How does a binder get a grip on a surface where oily side chains lie among charged and polar groups? Covering the first sheds water favorably, while burying the others without partners has a cost. Here a nanobody faces that problem on a largely helical site of an HTH marR-type domain-containing protein from Geobacteraceae.

Target: MEILHSGNMNDTIKKNIDAKTERQARELMLRMARIIESIIIPGKHPLPDLAVTPREINVMLLLGDKGETTMTELAAAIDAPLSTVTRIADKLERKGLILRSRSDRDRRIVVVAASEKGQMLHNSMREHQLAVSHKMLELLGHDEREVFLGLMAKMANGLGEVNR

Starting nanobody: QVQLQESGGGLVQPGGSLRLSCTASESSFSIFSMGWYRQISGKERELVARIYIWFGVTDYSDSVKGRFTITRDNTKNTVYLQMNSLKRGDTAVYYCNAILAVGLLALEIWGQGTQVTVSS

Folding the sequences together gives this model.
Amino acid sequence: MEILHSGNMNDTIKKNIDAKTERQARELMLRMARIIESIIIPGKHPLPDLAVTPREINVMLLLGDKGETTMTELAAAIDAPLSTVTRIADKLERKGLILRSRSDRDRRIVVVAASEKGQMLHNSMREHQLAVSHKMLELLGHDEREVFLGLMAKMANGLGEVNR
Amino acid sequence: QVQLQESGGGLVQPGGSLRLSCTASESSFSIFSMGWYRQISGKERELVARIYIWFGVTDYSDSVKGRFTITRDNTKNTVYLQMNSLKRGDTAVYYCNAILAVGLLALEIWGQGTQVTVSS
Repeated sequence: MEILHSGNMNDTIKKNIDAKTERQARELMLRMARIIESIIIPGKHPLPDLAVTPREINVMLLLGDKGETTMTELAAAIDAPLSTVTRIADKLERKGLILRSRSDRDRRIVVVAASEKGQMLHNSMREHQLAVSHKMLELLGHDEREVFLGLMAKMANGLGEVNR
Repeated sequence: QVQLQESGGGLVQPGGSLRLSCTASESSFSIFSMGWYRQISGKERELVARIYIWFGVTDYSDSVKGRFTITRDNTKNTVYLQMNSLKRGDTAVYYCNAILAVGLLALEIWGQGTQVTVSS
């Protein structure tokens, strides 16, 4: 019989996590939060002026990376209903960041691509992300970088399997 | 544009209570954190309380621990600051703050502020 330290009864998996692991999990979460707070985009970057939401940002990153995409493929890529993706596309199109058209191969299919303005926004967002990545790596010694990247890959791979 | 609307400020006696609310104008659950900062007259803006939305973890300044509680209503993109046992030193303009994050991109949004005055 396991003794509840965390205040939960009868959860065998939860009861097997020791107090050190619980403290480490909280510490990891708070350190990740401090990193996010340290990389806030400066006010002079064009992104704050465009008043885009996080989902709109994610769509722009996907379109700039991938190029022309069907609405169905975009919905799958952001794990959202087609109706939600359509509303996002409406907002981005009004902001001049995307173009929609019908596929030449099958005119029942709506395709989406970044406009010239949208591609410029995508490129500046990727430049910021790369700059942040460079700063993070510069804080690490050369051997630490290899360990860090290996641990990140291990976590990314494992979390992907759990969610599948 | 994402905007934050604060409410609930006002005048209260020492030992009293107030509840602040802050609502994000977009119904997006991509908000990373929301919280409250305050600016006491003549001083720099300081953190009061923050909640990390998807984790439910809270962070409080030492000066308000045990007296203030931040909570979230997931259905309305709203956070609340319950302020109990108010002291004259809590008099300040209280600003709602939100951080939106996608990958290594983070945006910070501020409310216009609401006055809280603790006075007899």

Numbering is sequential along each chain, not by an antibody scheme. All structures and binding outcomes here are computed, not measured in a laboratory. Each round makes swaps in the baseline, the best design so far.

## Round 1

Problem: Tighter or looser binding after F55N+L107G?

Solution: Far looser, by prediction, so the baseline stays. The binder's Phe55 in CDR2 rests on target Met29, and its Leu107 in CDR3 on target Ile41, Leu47 and Pro48. The variant has no reliable pose, plausibly because two hydrophobic anchors vanish together.

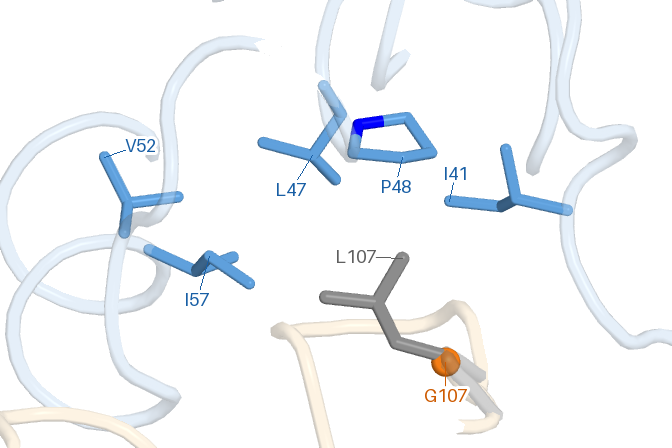
L107G on the baseline's pose, with the old side chain gray, the new residue orange, and target Ile41, Leu47 and Pro48 blue. Here and below, any dashes link polar atoms that lie close in one sampled model; the text counts only contacts that most of the models share.

## Round 2

Problem: Is S30T+Y52V+F55Y worth pursuing for binding?

Solution: No, it is predicted to bind worse, and its placement is uncertain. Binder Ser30 and Phe55 meet target Pro54 and Met29 respectively, while Tyr52 touches target Ala33 and hydrogen-bonds to Glu37. Valine cannot make that bond, which may contribute.

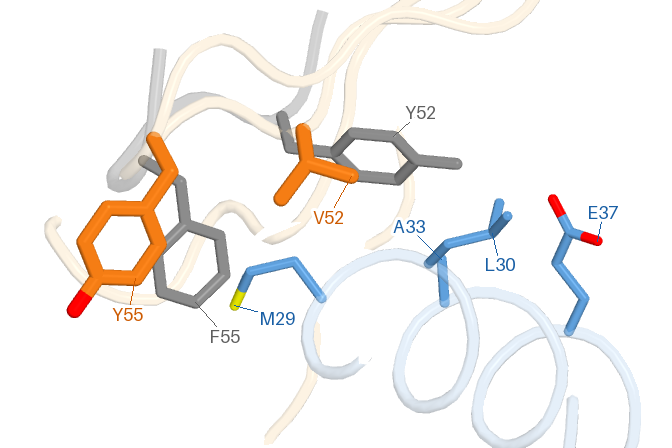
Y52V+F55Y beside target Met29, Ala33 and Glu37.

## Round 3

Problem: If you try F55S+T58Q, what would you anticipate for binding?

Solution: A predicted decline, with no dependable pose. Binder Thr58 has no steady partner here, so the likelier cause is serine's inability to cover target Met29 as Phe55 does.

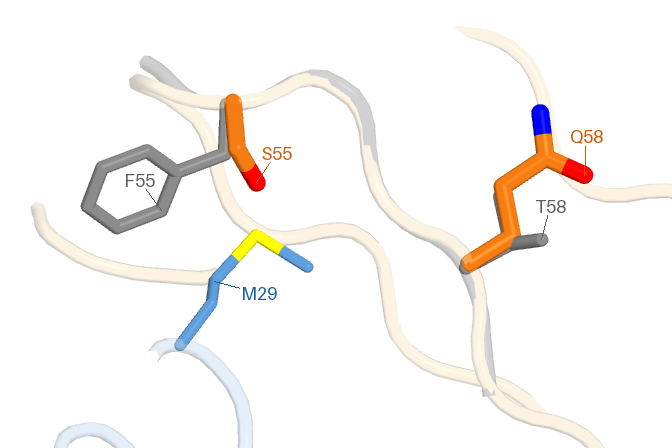
F55S+T58Q on the baseline's pose, with target Met29.

## Round 4

Problem: Does V57T+L107W tighten or loosen binding?

Solution: Predicted binding tightens, and this becomes the baseline. Binder Trp107 keeps leucine's contacts with target Leu47 and Pro48, leaves Ile41, and adds Val52, Thr53, Pro54 and Ile57. Binder position 57 loses touch with target Met29, so the broad indole ring is the likelier source of the gain.

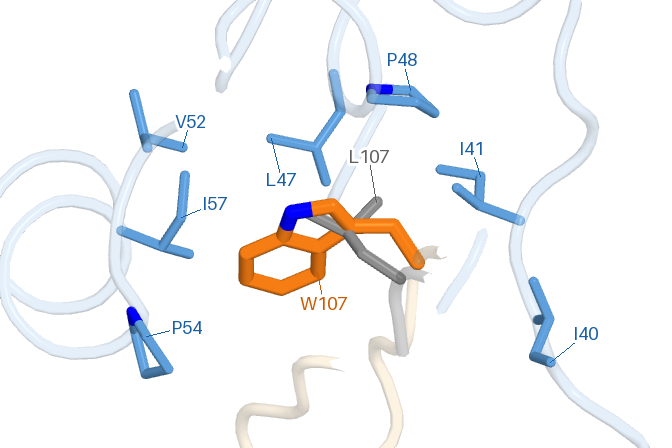
L107W among target Leu47, Pro48, Val52, Pro54 and Ile57.

## Round 5

Problem: Is the L100F+E108Q variant worth pursuing?

Solution: Not for binding, which is predicted to be about the same, so neither swap is kept. Binder position 100 loses target Pro54, and Trp107 loses target Leu47. Binder Gln108 lies against target Ile40 as glutamate does, suggesting that this contact needs no charge.

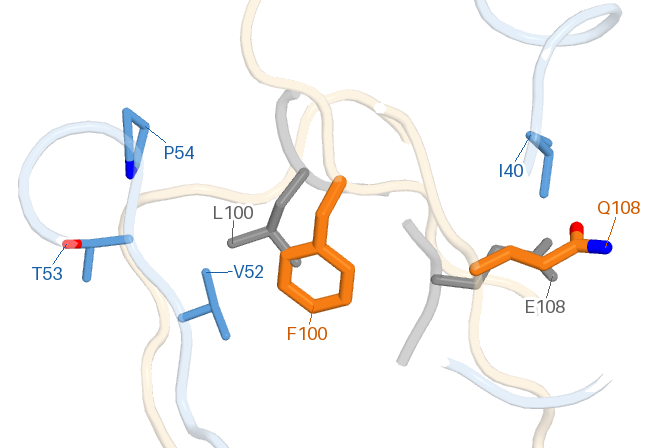
L100F+E108Q near target Ile40 and Pro54.

## Round 6

Problem: What would you expect from S30V+A106V+E108W?

Solution: A steep decline in predicted binding, without a trustworthy pose. In the baseline, Ser30 meets target Pro54, Ala106 and Glu108 share target Ile40, and Ala106 forms a backbone hydrogen bond with target Ile41. Bulkier side chains may crowd that close approach.

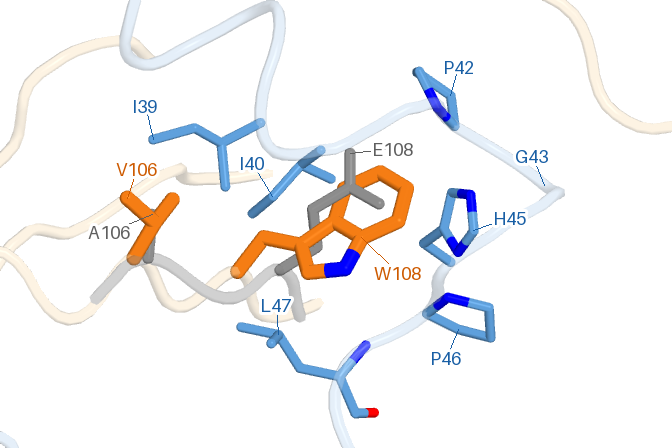
A106V+E108W beside target Ile39, Ile40 and Pro42.

## Round 7

Problem: Tighter or looser after F32M+L104G+L105Y?

Solution: Much looser in the model, which settles on no clear pose. Binder Phe32 covers target Ala33 and Ile36, while the binder's Leu104 and Leu105 lie along the target helix bearing Met125, His128, Gln129 and Val132. Removing one leucine and enlarging the other could spoil that fit, as could losing the Phe32 ring.

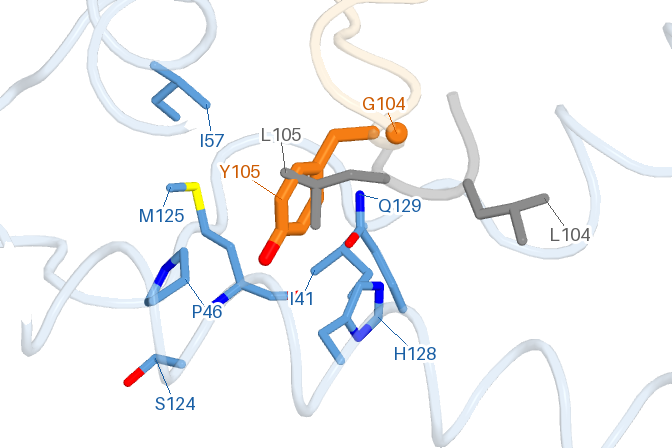
L104G+L105Y near target Met125, His128 and Gln129.

## Round 8

Problem: Does D59G+V102M merit a follow-up?

Solution: No, this pair is predicted to bind far worse. Binder Val102 touches target Pro54 and Ile57, and Asp59 has no lasting target contact. With the variant's pose uncertain, the contacts do not explain the drop.

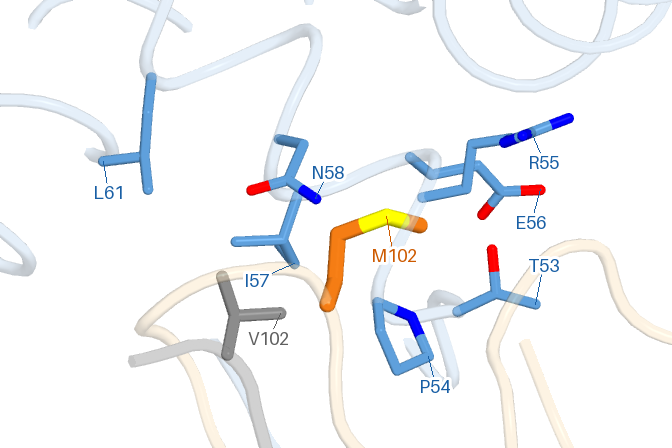
V102M on the baseline's pose, near target Pro54, Ile57 and Asn58.

## Round 9

Problem: If you try F32K+D59W+A106V, how should binding respond?

Solution: With a large predicted decline and no convincing pose. Lysine puts a charge where binder Phe32 covers the target's nonpolar Ala33 and Ile36, and Val106 may hinder the backbone bond to target Ile41. Neither effect can be separated from that of D59W.

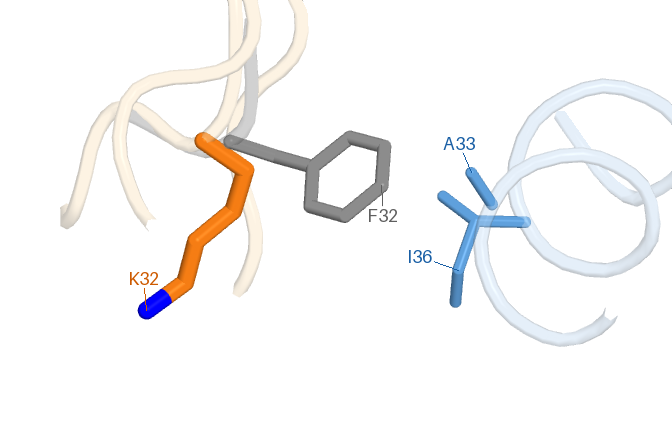
F32K on the baseline's pose, facing target Ala33 and Ile36.

## Round 10

Problem: Is binding tighter or looser with R50Y+W107Y?

Solution: Far looser, as computed, so the Round 4 baseline stands. Binder Tyr107 keeps target Leu47 and Ile57 and hydrogen-bonds to the Val52 backbone, but gives up Pro48, Thr53 and Pro54. The smaller ring probably covers too little, although binder Arg50's glancing contact with target Glu37 also disappears.

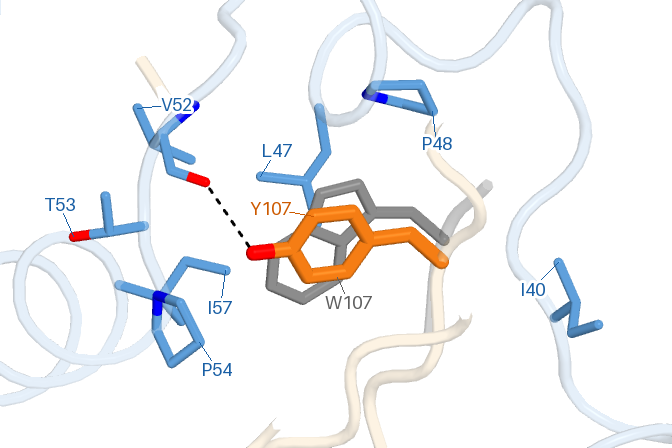
W107Y among target Leu47, Val52, Pro54 and Ile57.

## Round 11

Problem: Is T57M+D59G+L100F worth taking further?

Solution: Yes, it is predicted to bind better, and all three swaps carry forward. Binder Met57 reaches target Met29 and Leu30, which threonine does not, and Phe55 gains target Met32 and Ala33. Binder Phe100 keeps target Pro54 and Gly59 has no steady partner, so fuller hydrophobic packing by CDR2 seems the best explanation.

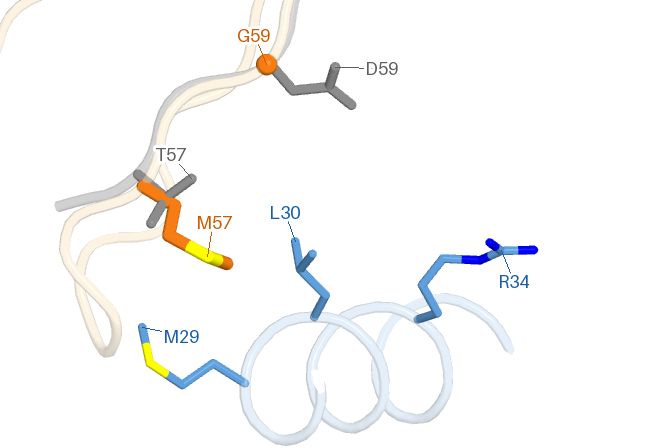
T57M+D59G near target Met29, Leu30 and Arg34.

## Round 12

Problem: What outcome would you anticipate for M34V+A101V+V102M?

Solution: A predicted improvement, giving a new baseline. Binder Met102 adds target Asn58 to its Pro54 contact, Val101 stays on target Ile36, and position 34 still makes no steady contact. The larger CDR3 side chains may fill space better. Both swaps from Round 8 are now present, so their effect apparently depends on the surrounding sequence.

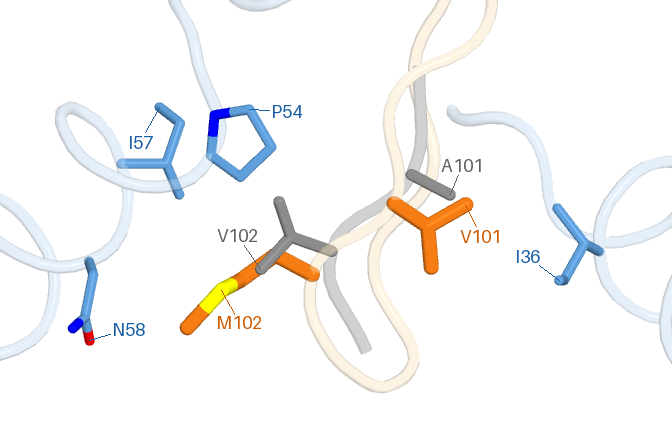
A101V+V102M beside target Ile36, Pro54 and Asn58.

## Round 13

Problem: Tighter or looser binding after L105I+I109L?

Solution: Neither, really, by prediction, and the baseline stays. Binder Ile105 retains target Met125 and Gln129 while trading Leu47 and His128 for Leu61. Binder position 109 still touches target Ala51. Both spots seem to tolerate a change in branching.

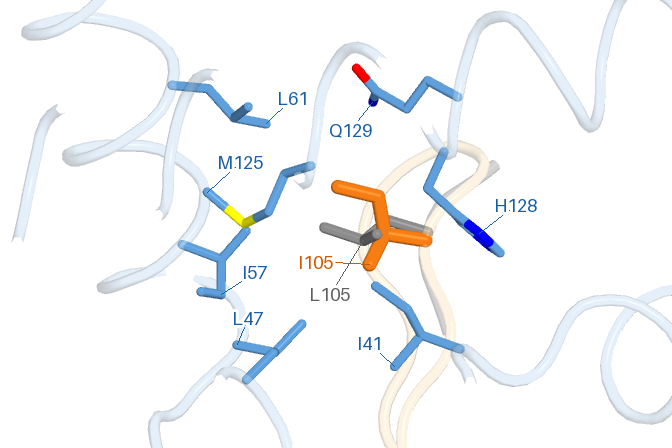
L105I among target Leu61, Met125, His128 and Gln129.

## Round 14

Problem: Is S28L+M102F worth pursuing for binding?

Solution: Yes, modelled binding improves, and both swaps join the baseline. Binder Phe102 keeps target Pro54 and Asn58 and adds Ile57 and Leu61, suggesting that a flat ring suits this helix face. Position 28 has no steady contact before or after. Binder Glu26 also leaves the like-charged target Glu56 and meets Thr53, which may help.

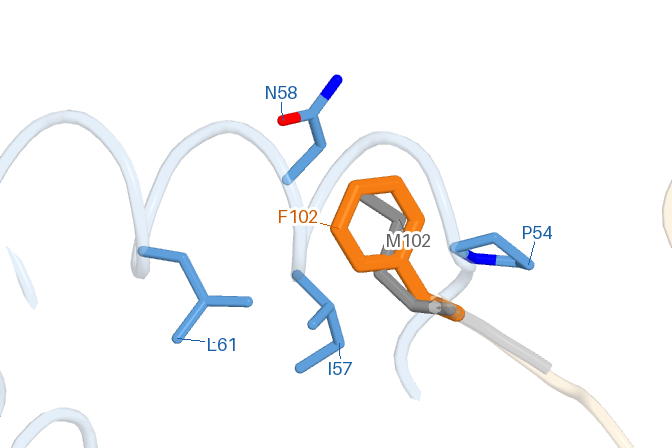
M102F against target Pro54, Ile57, Asn58 and Leu61.

## Round 15

Problem: What would you expect F55M+W107N to do?

Solution: Weaken predicted binding sharply, leaving no credible pose. Binder Phe55 spans target Met29, Met32 and Ala33, and Trp107 covers target Leu47, Val52, Thr53, Pro54 and Ile57. A flexible chain and a small amide probably cannot replace those aromatic surfaces.

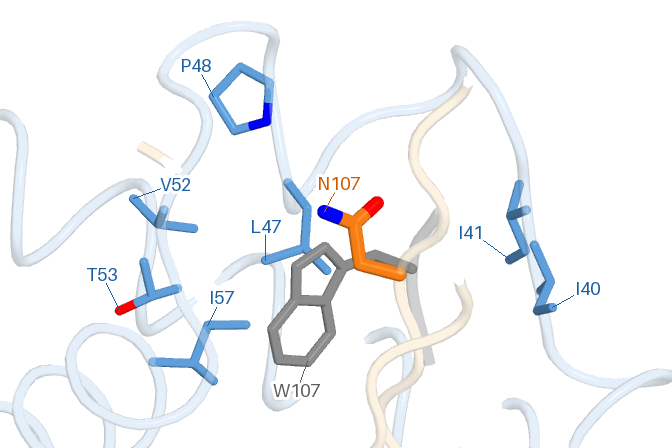
W107N near target Leu47, Val52, Thr53 and Ile57.

## Round 16

Problem: Tighter or looser with T58Q+F100I+F102L?

Solution: Far looser, the model predicts, so the baseline holds. Binder Gln58 keeps a backbone bond to target Leu4, and Ile100 stays on target Pro54. However, Leu102 loses target Pro54 and Leu61, and binder Val2 loses its backbone bond to target Ala51. Reduced aromatic packing plausibly loosens this whole region.

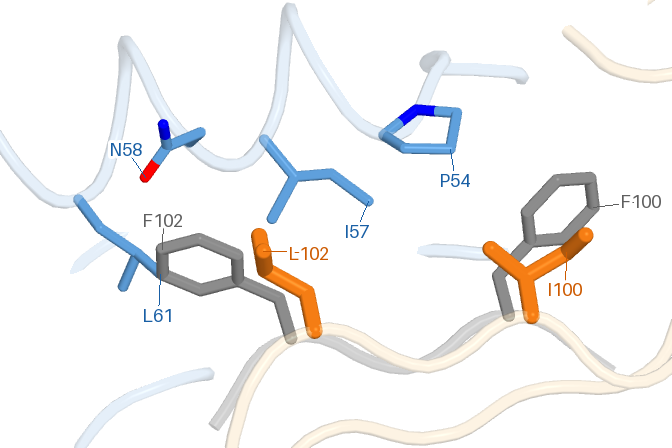
F100I+F102L beside target Pro54, Ile57, Asn58 and Leu61.

## What this target wants

The best design overall comes from Round 14 and is predicted to bind far better than the start. It carries S28L+M34V+V57M+D59G+L100F+A101V+V102F+L107W.

Final nanobody: QVQLQESGGGLVQPGGSLRLSCTASESLFSIFSVGWYRQISGKERELVARIYIWFGMTGYSDSVKGRFTITRDNTKNTVYLQMNSLKRGDTAVYYCNAIFVFGLLAWEIWGQGTQVTVSS

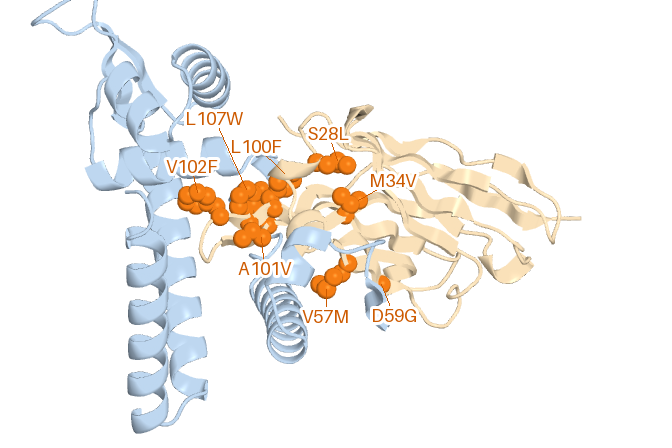
The final complex, with the target pale blue, the binder pale orange and side chains that differ from the start as orange spheres.

Because swaps always come in groups here, each position's role is an inference. The predictions favor large aromatics in CDR3: Trp107 across the target's Leu47 to Ile57 stretch, Phe102 reaching target Leu61, and Phe100 beside target Pro54. They also favor nonpolar cover for the target helix from Met29 to Ile36, supplied by binder Phe32, Phe55, Met57 and Val101. Aliphatic side chains at binder positions 104 and 105 suit the helix around target Gln129.

Polar contacts frame this packing in the model. Binder Tyr52 hydrogen-bonds to target Glu37, and the binder's Val2, Thr58, Tyr60 and Ala106 make backbone bonds with target Ala51, Leu4, Glu2 and Ile41 respectively. The predictions favor keeping the binder's Tyr52 and a small Ala106, and avoiding a charge at position 32, small polar residues at 55, leucine in place of Phe102, or anything smaller than tryptophan at 107.